# A nanobody against a helical face of a Uma2 family endonuclease

A methionine projects from a helix of the target, a Uma2 family endonuclease from Eubacteriales, into a cluster of nonpolar side chains on the starting nanobody. Every structure and binding effect described here is inferred by computation, not observed in an experiment.

Target sequence: MALEKKEEWKTIADVEALPEGTRAELIDGEIFYNMAAPTVVHQEIVGFLTRKIGNYIESNNGKCKVYPAPFDVQLSANDKYNLVQPDVTVVCDRDKLSNGKRCIGAPDWVIEVVSPSTENNDYIRKLMKYSMAGVREYWIIDPKNDRIVVYNLEMGLQAGAFDPPKTLKEKVKVNIYPELEIDFSQLEL

Starting nanobody: EVQLVESGGGLVQPGGSLRLSCAASGFSSRAAMWAWFRQAPGKEREFVAESQLGRRTVYGASVVGRFTMSRDDSKNTVYLQMNSLRAEDTAVYYCAAVLVVGDDDLGVYWGQGTLVTVSS

Folding the sequences together gives this model.
């Protein structure tokens, strides 16, 4: 009698084998699908941020790169069980991009925009993962609830969002780039 | 102020065992998540284990089967039982927690770490 054992730890290779166009993340060997098409609001926010951050980078020194999703991030080179796809990713250490496929190592800044397909995402676990990997700044933008939560992950033995959330009508300072302020009042939704 | 304090590190021979603990103080009893990480000199931090309420404990691939994490929420304390230790387990071990502070705000807190040296 043959026993069929199905015990699978999914890897980055398993995510890469998914059908073309599938948006998915891998967290601790489990695949999480983001199958809904992005909304207009989601795309407006991602496009706005990509433009504002990109213009700042070009105007100032050109060291960092900004990428809108889809863009894969492997938070540690030694970790084949985790692959995230943030909505906007900023990477200042170009060596993390040298493989030509994805960011390998922690980005400096990660931004996620909540959508209907992602509203149940485990942002608690992502907050821990980003903090652990050495991500310096993490934003969660929730247009449905008109809030922007900014996590400063460089604050010594504690990090977090200790200031009140901002709205999509306010100016938001970027902790890792003190000369950069994102003025969301310029964003028409 | 919230503080996380690790203890239990030390020198141990290959194949040996150690038990680490991490206690939170200055915190109400609502921890959303606990985790263990480690960092060897000159290397990136490495995920070791995490425990989130309502989910299975998750282990890093390099330690699964050898390390066991447990938590005691009544004492705001987590433990890491490390068995079959190897030289590559030598690192500073950090505990971390995601805590609910104030009205649903989240904070991430780190201990200062405890050194584990595995050497013959």
């Amino acid at each position: 009698m043959a026993l069929e054992k199905k015990e699978e730890w999914k890897t980055i290779a398993d995510v890469e084998a998914l059908p073309e166009g599938t948006r998915a993340e891998l967290i601790d060997g489990e695949i999480f699908y983001n199958m809904a098409a992005p909304t207009v609001v989601h795309q407006e926010i991602v496009g706005f941020l990509t433009r504002k951050i990109g213009n700042y980078i070009e105007s100032n020194n050109g060291k960092c790169k900004v990428y809108p999703a889809p863009f894969d991030v492997q938070l540690s080179a030694n970790d084949k069980y985790n692959l995230v796809q943030p909505d906007v990713t900023v990477v200042c250490d170009r060596d993390k991009l040298s493989n030509g496929k994805r960011c390998i190592g922690a980005p400096d800044w990660v931004i996620e925009v909540v959508s209907p397909s992602t509203e149940n995402n485990d942002y608690i676990r992502k907050l821990m993962k980003y903090s652990m990997a050495g991500v310096r700044e993490y934003w969660i933008i929730d247009p449905k609830n008109d809030r922007i939560v900014v996590y400063n992950l460089e604050m010594g033995l504690q990090a977090g969002a200790f200031d009140p959330p901002k709205t999509l009508k306010e100016k938001v300072k970027v902790n890792i780039y003190p000369e950069l302020e994102i003025d969301f009042s310029q964003l028409e939704l | 102020e919230v503080q996380l304090v690790e203890s239990g590190g030390g020198l141990v021979q290959p194949g040996g065992s150690l038990r680490l603990s991490c206690a939170a103080s200055g915190f109400s009893s609502r921890a959303a998540m606990w985790a263990w990480f480690r960092q060897a000199p000159g290397k990136e931090r490495e995920f070791v284990a995490e425990s989130q309420l309502g989910r299975r404990t998750v282990y890093g691939a390099s330690v699964v089967g050898r390390f066991t994490m447990s938590r005691d929420d009544s004492k705001n304390t987590v433990y890491l039982q490390m068995n079959s230790l190897r030289a590559e387990d030598t690192a500073v071990y950090y505990c971390a927690a995601v805590l609910v502070v104030g009205d649903d705000d989240l904070g991430v807190y780190w201990g200062q770490g405890t050194l584990v040296t595995v050497s013959s």

Numbering is sequential along each chain and follows no antibody scheme. The target methionine, M128, meets binder residues M33, A35, F37, A96 and V98. All edits are made to the binder.

## The helix and its borders

The first round makes A32→W and M33→Q in CDR1 and V101→D in CDR3. A32 rests on target I124, M33 on target I124, R125 and M128, and V101 on target F162. Computed binding goes down sharply from the start, and no reliable pose emerges. Crowding by tryptophan and polar groups facing nonpolar surface are both plausible causes.

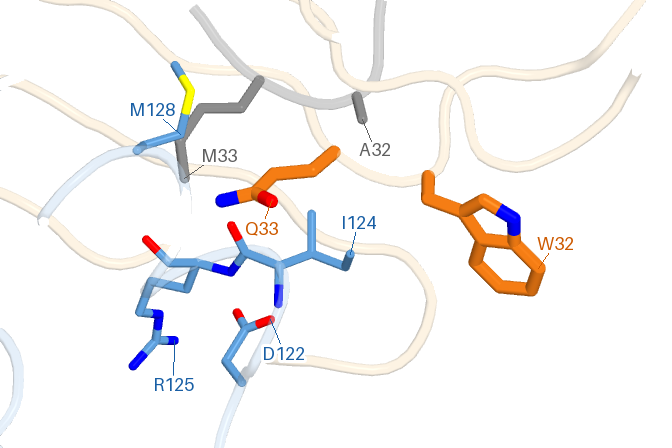
M33→Q and A32→W beside target D122, I124, R125 and M128, with old side chains gray, new ones orange and target residues blue. Throughout, dashed lines are the polar contacts of just the one model drawn; only those that persist from model to model count as bonds in the text.

Next come Y59→F in CDR2 and G107→V in CDR3. Y59 grazes target W9, while G107 brushes target A159 and F162. The pair is computed to be unfavorable. F59 still grazes W9 and V107 presses against target G160 and F162, but the pose shifts, parting binder E50 from target R125 and breaking binder Q52's hydrogen bond to target D122. Making room for valine may displace the nanobody.

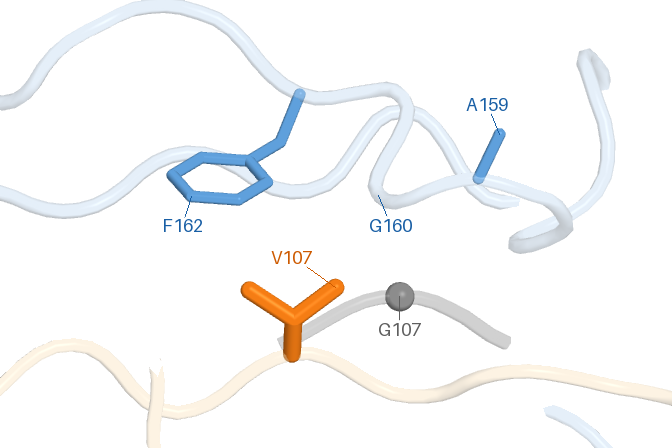
G107→V near target A159, G160 and F162.

Round three combines M33→G with Q52→R and V58→K in CDR2. M33 lies across the helix, Q52 bonds to target D122, and V58 leans on target D28. The variant comes out far behind in the prediction and cannot be placed with confidence. Glycine presumably leaves a cavity, and target R125 may repel the added positive charges.

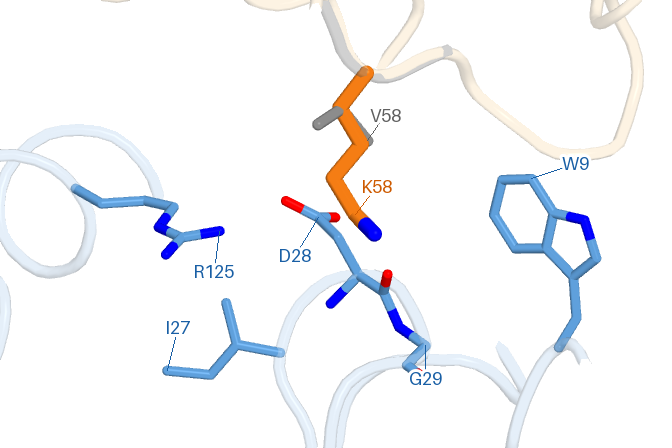
V58→K, overlaid on the earlier pose, with target W9, D28 and R125.

Round four makes E50→I and R55→Y in CDR2 and L106→Y in CDR3. E50 touches target R125 near the like-charged D28, R55 forms a salt bridge with target D122, and L106 nestles against target L127 and Y151. These edits are computed to be strongly unfavorable. Without a dependable pose, the lost charge pair and the bulkier ring at 106 remain only suspects.

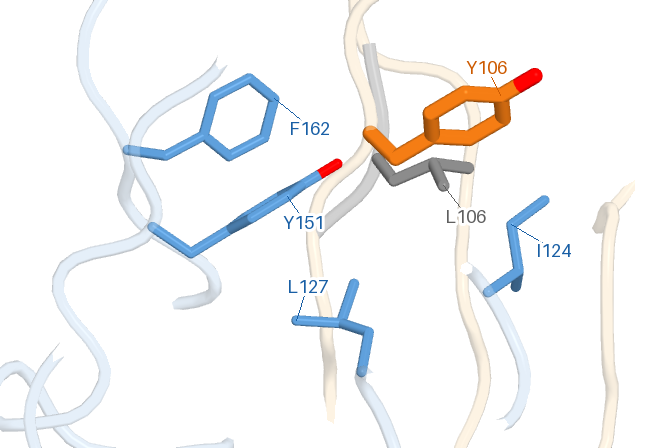
L106→Y among target I124, L127, Y151 and F162.

L106→Y returns in round five with V108→T. Like L106, V108 contacts target L127; it also meets target S131 and shares a backbone hydrogen bond with target A159. Computed binding falls steeply, leaving no trustworthy pose. Both edits bring hydroxyl groups to a largely nonpolar patch, where they may lack partners.

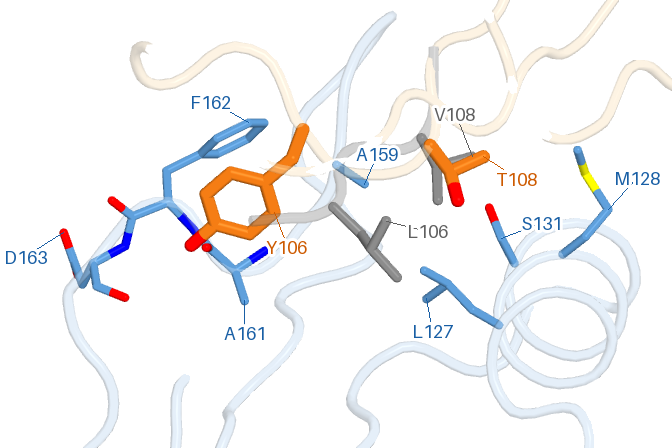
L106→Y and V108→T, overlaid on the earlier pose, with target L127, S131, A159 and F162.

Round six joins M33→Q, over the helix, to D105→N and G107→D in CDR3. D105 only skims target A161, as G107 skims target A159 and F162. The prediction puts this variant far behind, with its placement unresolved. Glutamine may suit the helix poorly, and aspartate at 107 may be costly to bury, but neither effect is isolated.

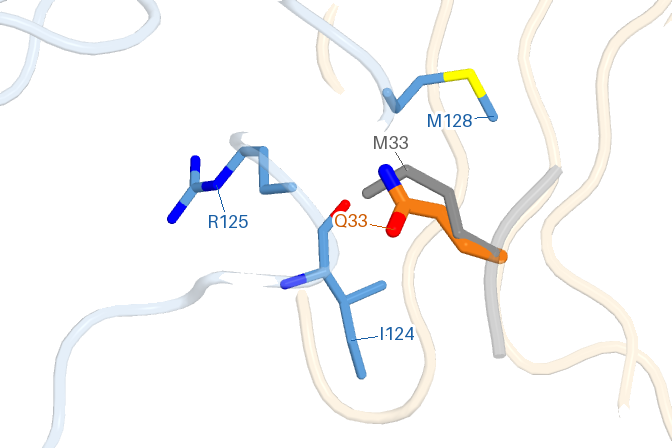
M33→Q, overlaid on the earlier pose, with target I124, R125 and M128.

## The charged edge and the methionine pocket

Round seven, still working from the start, makes R55→Y, V101→I and Y109→R. R55 pairs with target D122, while in CDR3 V101 touches target F162 and Y109 covers target Q158 and F162. Computed binding goes down. Y55 settles on target N121, I101 finds no lasting partner, R109 merely brushes target L157 through G160, and binder Q52 loses its hydrogen bond. The cost probably reflects losses at both D122 and F162.

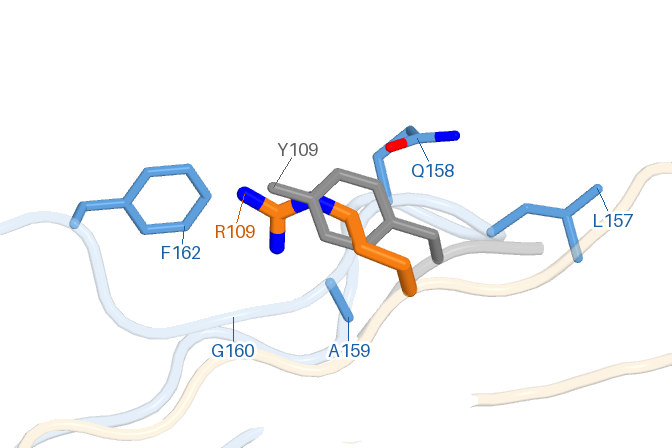
Y109→R beside target L157, Q158, A159, G160 and F162.

In round eight, R55→K, Y59→G and L106→W alter the salt bridge to target D122, the glancing contact with target W9, and the packing against target L127 and Y151. The combination comes out behind in the prediction. K55 only grazes target N121, and W106 lies on target I124 with a backbone hydrogen bond to Y151. Binder G59 and R56 engage target E4, but binder E50 leaves R125, and binder Q52 and V108 lose their hydrogen bonds. The peripheral gains apparently fail to repay these losses.

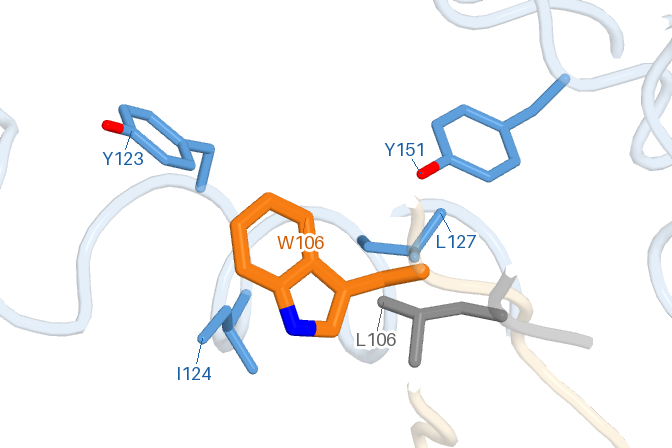
L106→W with target Y123, I124, L127 and Y151.

Round nine makes Y59→F beside target W9, A96→I where CDR3 meets target M128, and L106→P at target L127 and Y151. The set is computed to be unfavorable. In a shifted pose, F59 and I96 hold no steady contact, and P106 bonds to the backbone of target F162. Binder F47 replaces F37 and R45 against target M132. Isoleucine may be too large for the pocket, or proline may redirect the loop.

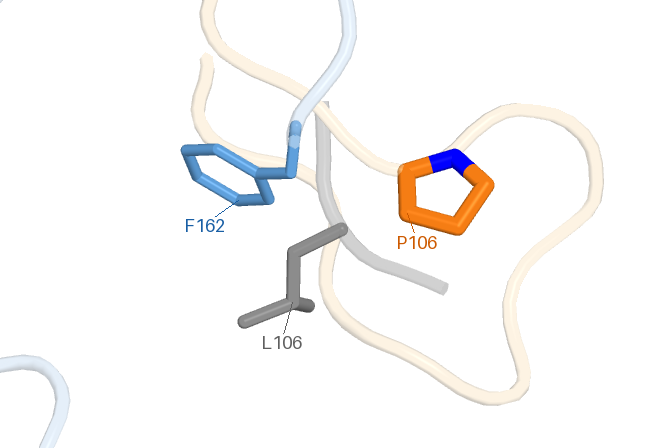
L106→P near target F162, with the old binder overlaid on the new pose.

Round ten applies A35→R and A96→L to the CDR1 and CDR3 alanines touching target M128, and R55→P to the partner of target D122. Computed binding goes far down, and no credible pose is found. Larger side chains plausibly fill the space that M128 needs, although the missing salt bridge could also matter.

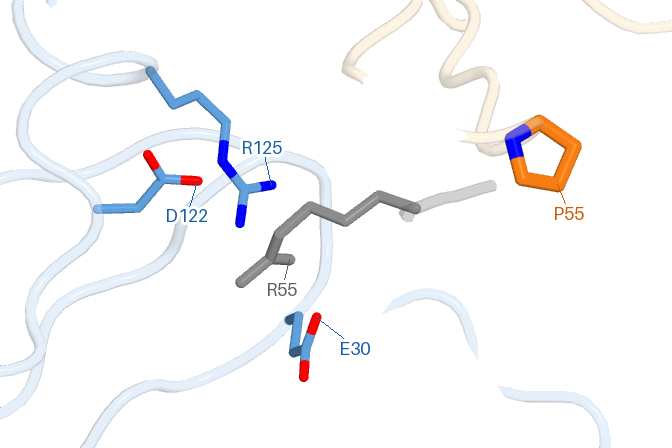
R55→P, overlaid on the earlier pose, with target E30, D122 and R125.

## The strand surface and the CDR2 flank

Round eleven makes R56→P in CDR2 with D104→G and D105→L in CDR3. R56 and D104 have no stable target contact, and D105 just reaches target A161. This variant comes out ahead in the prediction and becomes the best design so far. L105 lies against target V149, F162 and P165, and binder D103 gains a backbone hydrogen bond to target R147. Covering that nonpolar patch is a likely benefit, though P56 and G104, still without contacts, could help by shaping the loops.

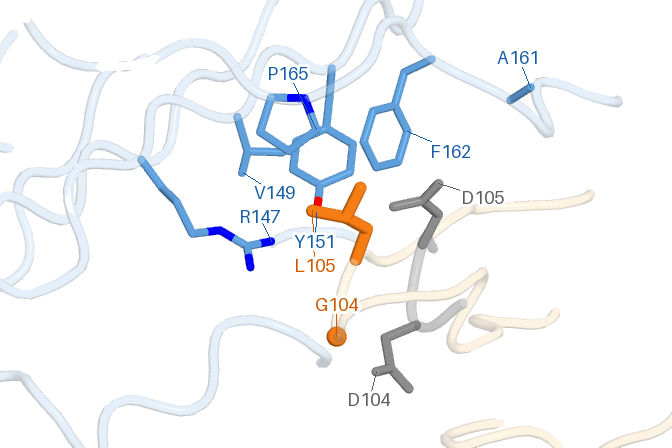
D105→L and D104→G with target R147, V149, A161, F162 and P165.

On that design, round twelve makes Q52→L and T57→I in CDR2. Q52 here hydrogen-bonds to target D122 and R125, whereas T57 has no steady partner. Computed binding goes up, and both edits are kept. L52 rests on target I124 and R125, while I57 stays unengaged. Binder R55 gains a salt bridge with target E30, and binder L105 leaves V149. Nonpolar packing, perhaps along the arginine's carbon chain, may be worth more here than hydrogen bonds for which water competes.

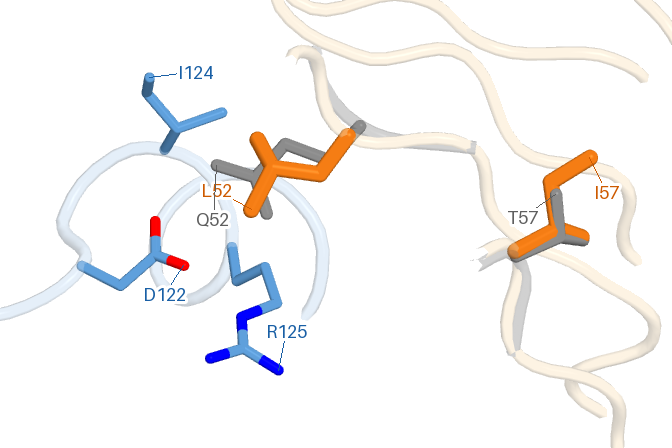
Q52→L and T57→I with target D122, I124 and R125.

## Side chains along the helix

Round thirteen makes A96→S, L106→I and V108→L. A96 touches target M128, L106 now spans target Y123, I124 and L127, and V108 meets target L127 and S131. The edits are computed to be strongly unfavorable relative to the best design so far. S96 still touches M128, I106 loses Y123, and L108 trades S131 for M128, while the backbone hydrogen bonds to target Y151 and G160 persist. Such modest contact changes do not explain so large a drop.

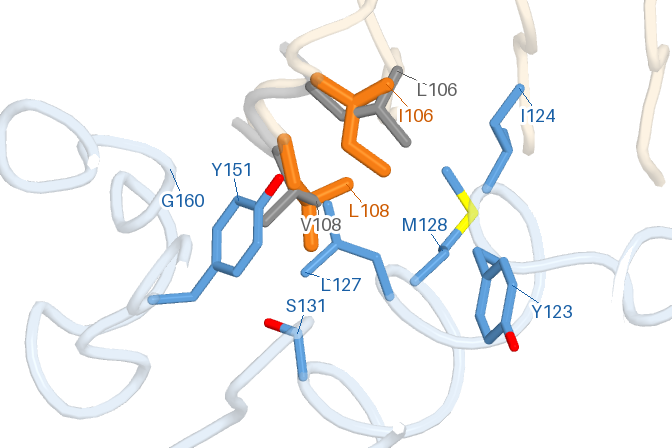
L106→I and V108→L with target Y123, L127, M128, S131, Y151 and G160.

Round fourteen brings M33→L, V58→I and V101→L. M33 covers target I124, R125 and M128, V58 now sits on target W9, and V101 touches target F162. The set is computed to be favorable and is carried forward. L33 keeps the methionine's partners and I58 reaches target D28 as well as W9, although binder L101 and L105 both lose F162. A less flexible side chain at 33 or broader packing at 58 could account for the gain.

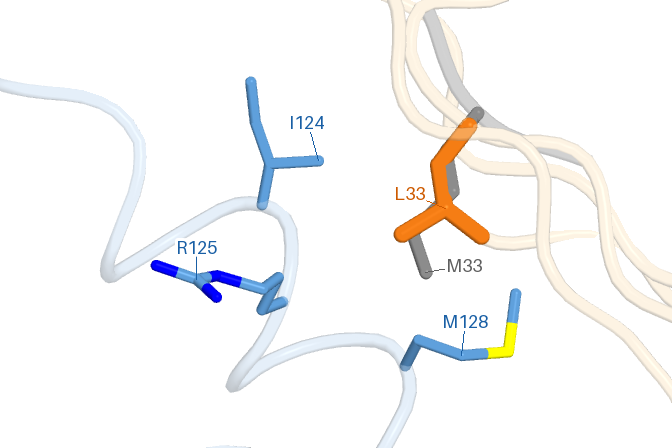
M33→L against target I124, R125 and M128.

Round fifteen pairs V98→I with L106→G in CDR3. V98 contacts target I124 and M128, and L106 covers target Y123, I124 and L127 while making a backbone hydrogen bond to Y151. The variant comes out behind the best design so far in the prediction. I98 adds target L127 and binder E50 gains a salt bridge with target R125, but G106 makes only glancing contacts. Binder L105 also leaves target R147 and P165, and binder R45 leaves target M155. Removing the leucine probably loosens the loop.

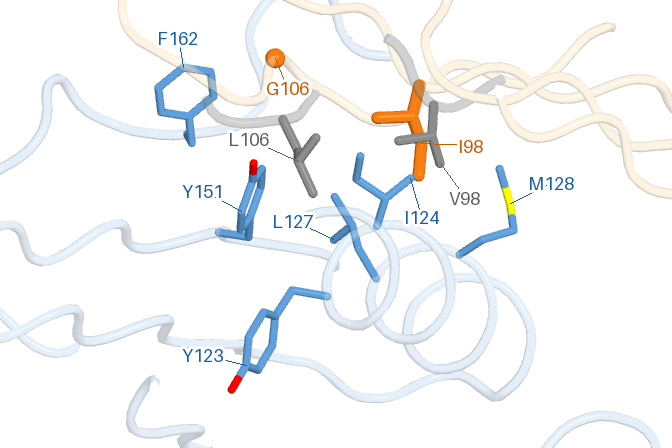
L106→G and V98→I with target Y123, I124, L127, M128, Y151 and F162.

## The assembled interface

The best design overall is that of round fourteen, which is predicted to bind far better than the start and has a confidently modelled interface. It carries M33→L, Q52→L, R56→P, T57→I, V58→I, V101→L, D104→G and D105→L.

Final nanobody: EVQLVESGGGLVQPGGSLRLSCAASGFSSRAALWAWFRQAPGKEREFVAESLLGRPIIYGASVVGRFTMSRDDSKNTVYLQMNSLRAEDTAVYYCAAVLVLGDGLLGVYWGQGTLVTVSS

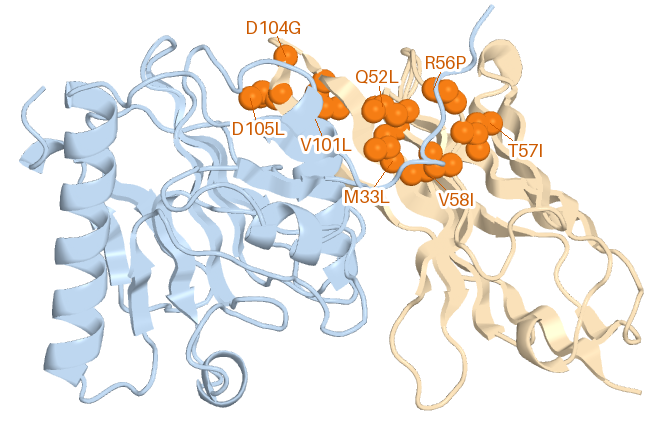
The whole final complex, with the target pale blue, the binder pale orange and side chains that differ from the start as orange spheres.

The predictions favor a closely fitted nonpolar surface over target I124, L127, M128 and M132. On the binder, this means small residues at 32, 35 and 96, leucine at 33 and 106, and valine at 98 and 108, supported by framework F37, R45 and W110. Around that core, the favored design has aliphatic side chains at 52, 58 and 105, an arginine at 55 paired with a target carboxylate, and backbone hydrogen bonds linking CDR3 to target R147, Y151 and G160.

The predictions disfavor variants with glutamine or glycine at 33, larger residues at 32, 35 or 96, or any tested replacement of binder R55, L106, G107 or V108. Because every round combines edits, these preferences are firmer for the combinations than for any single side chain.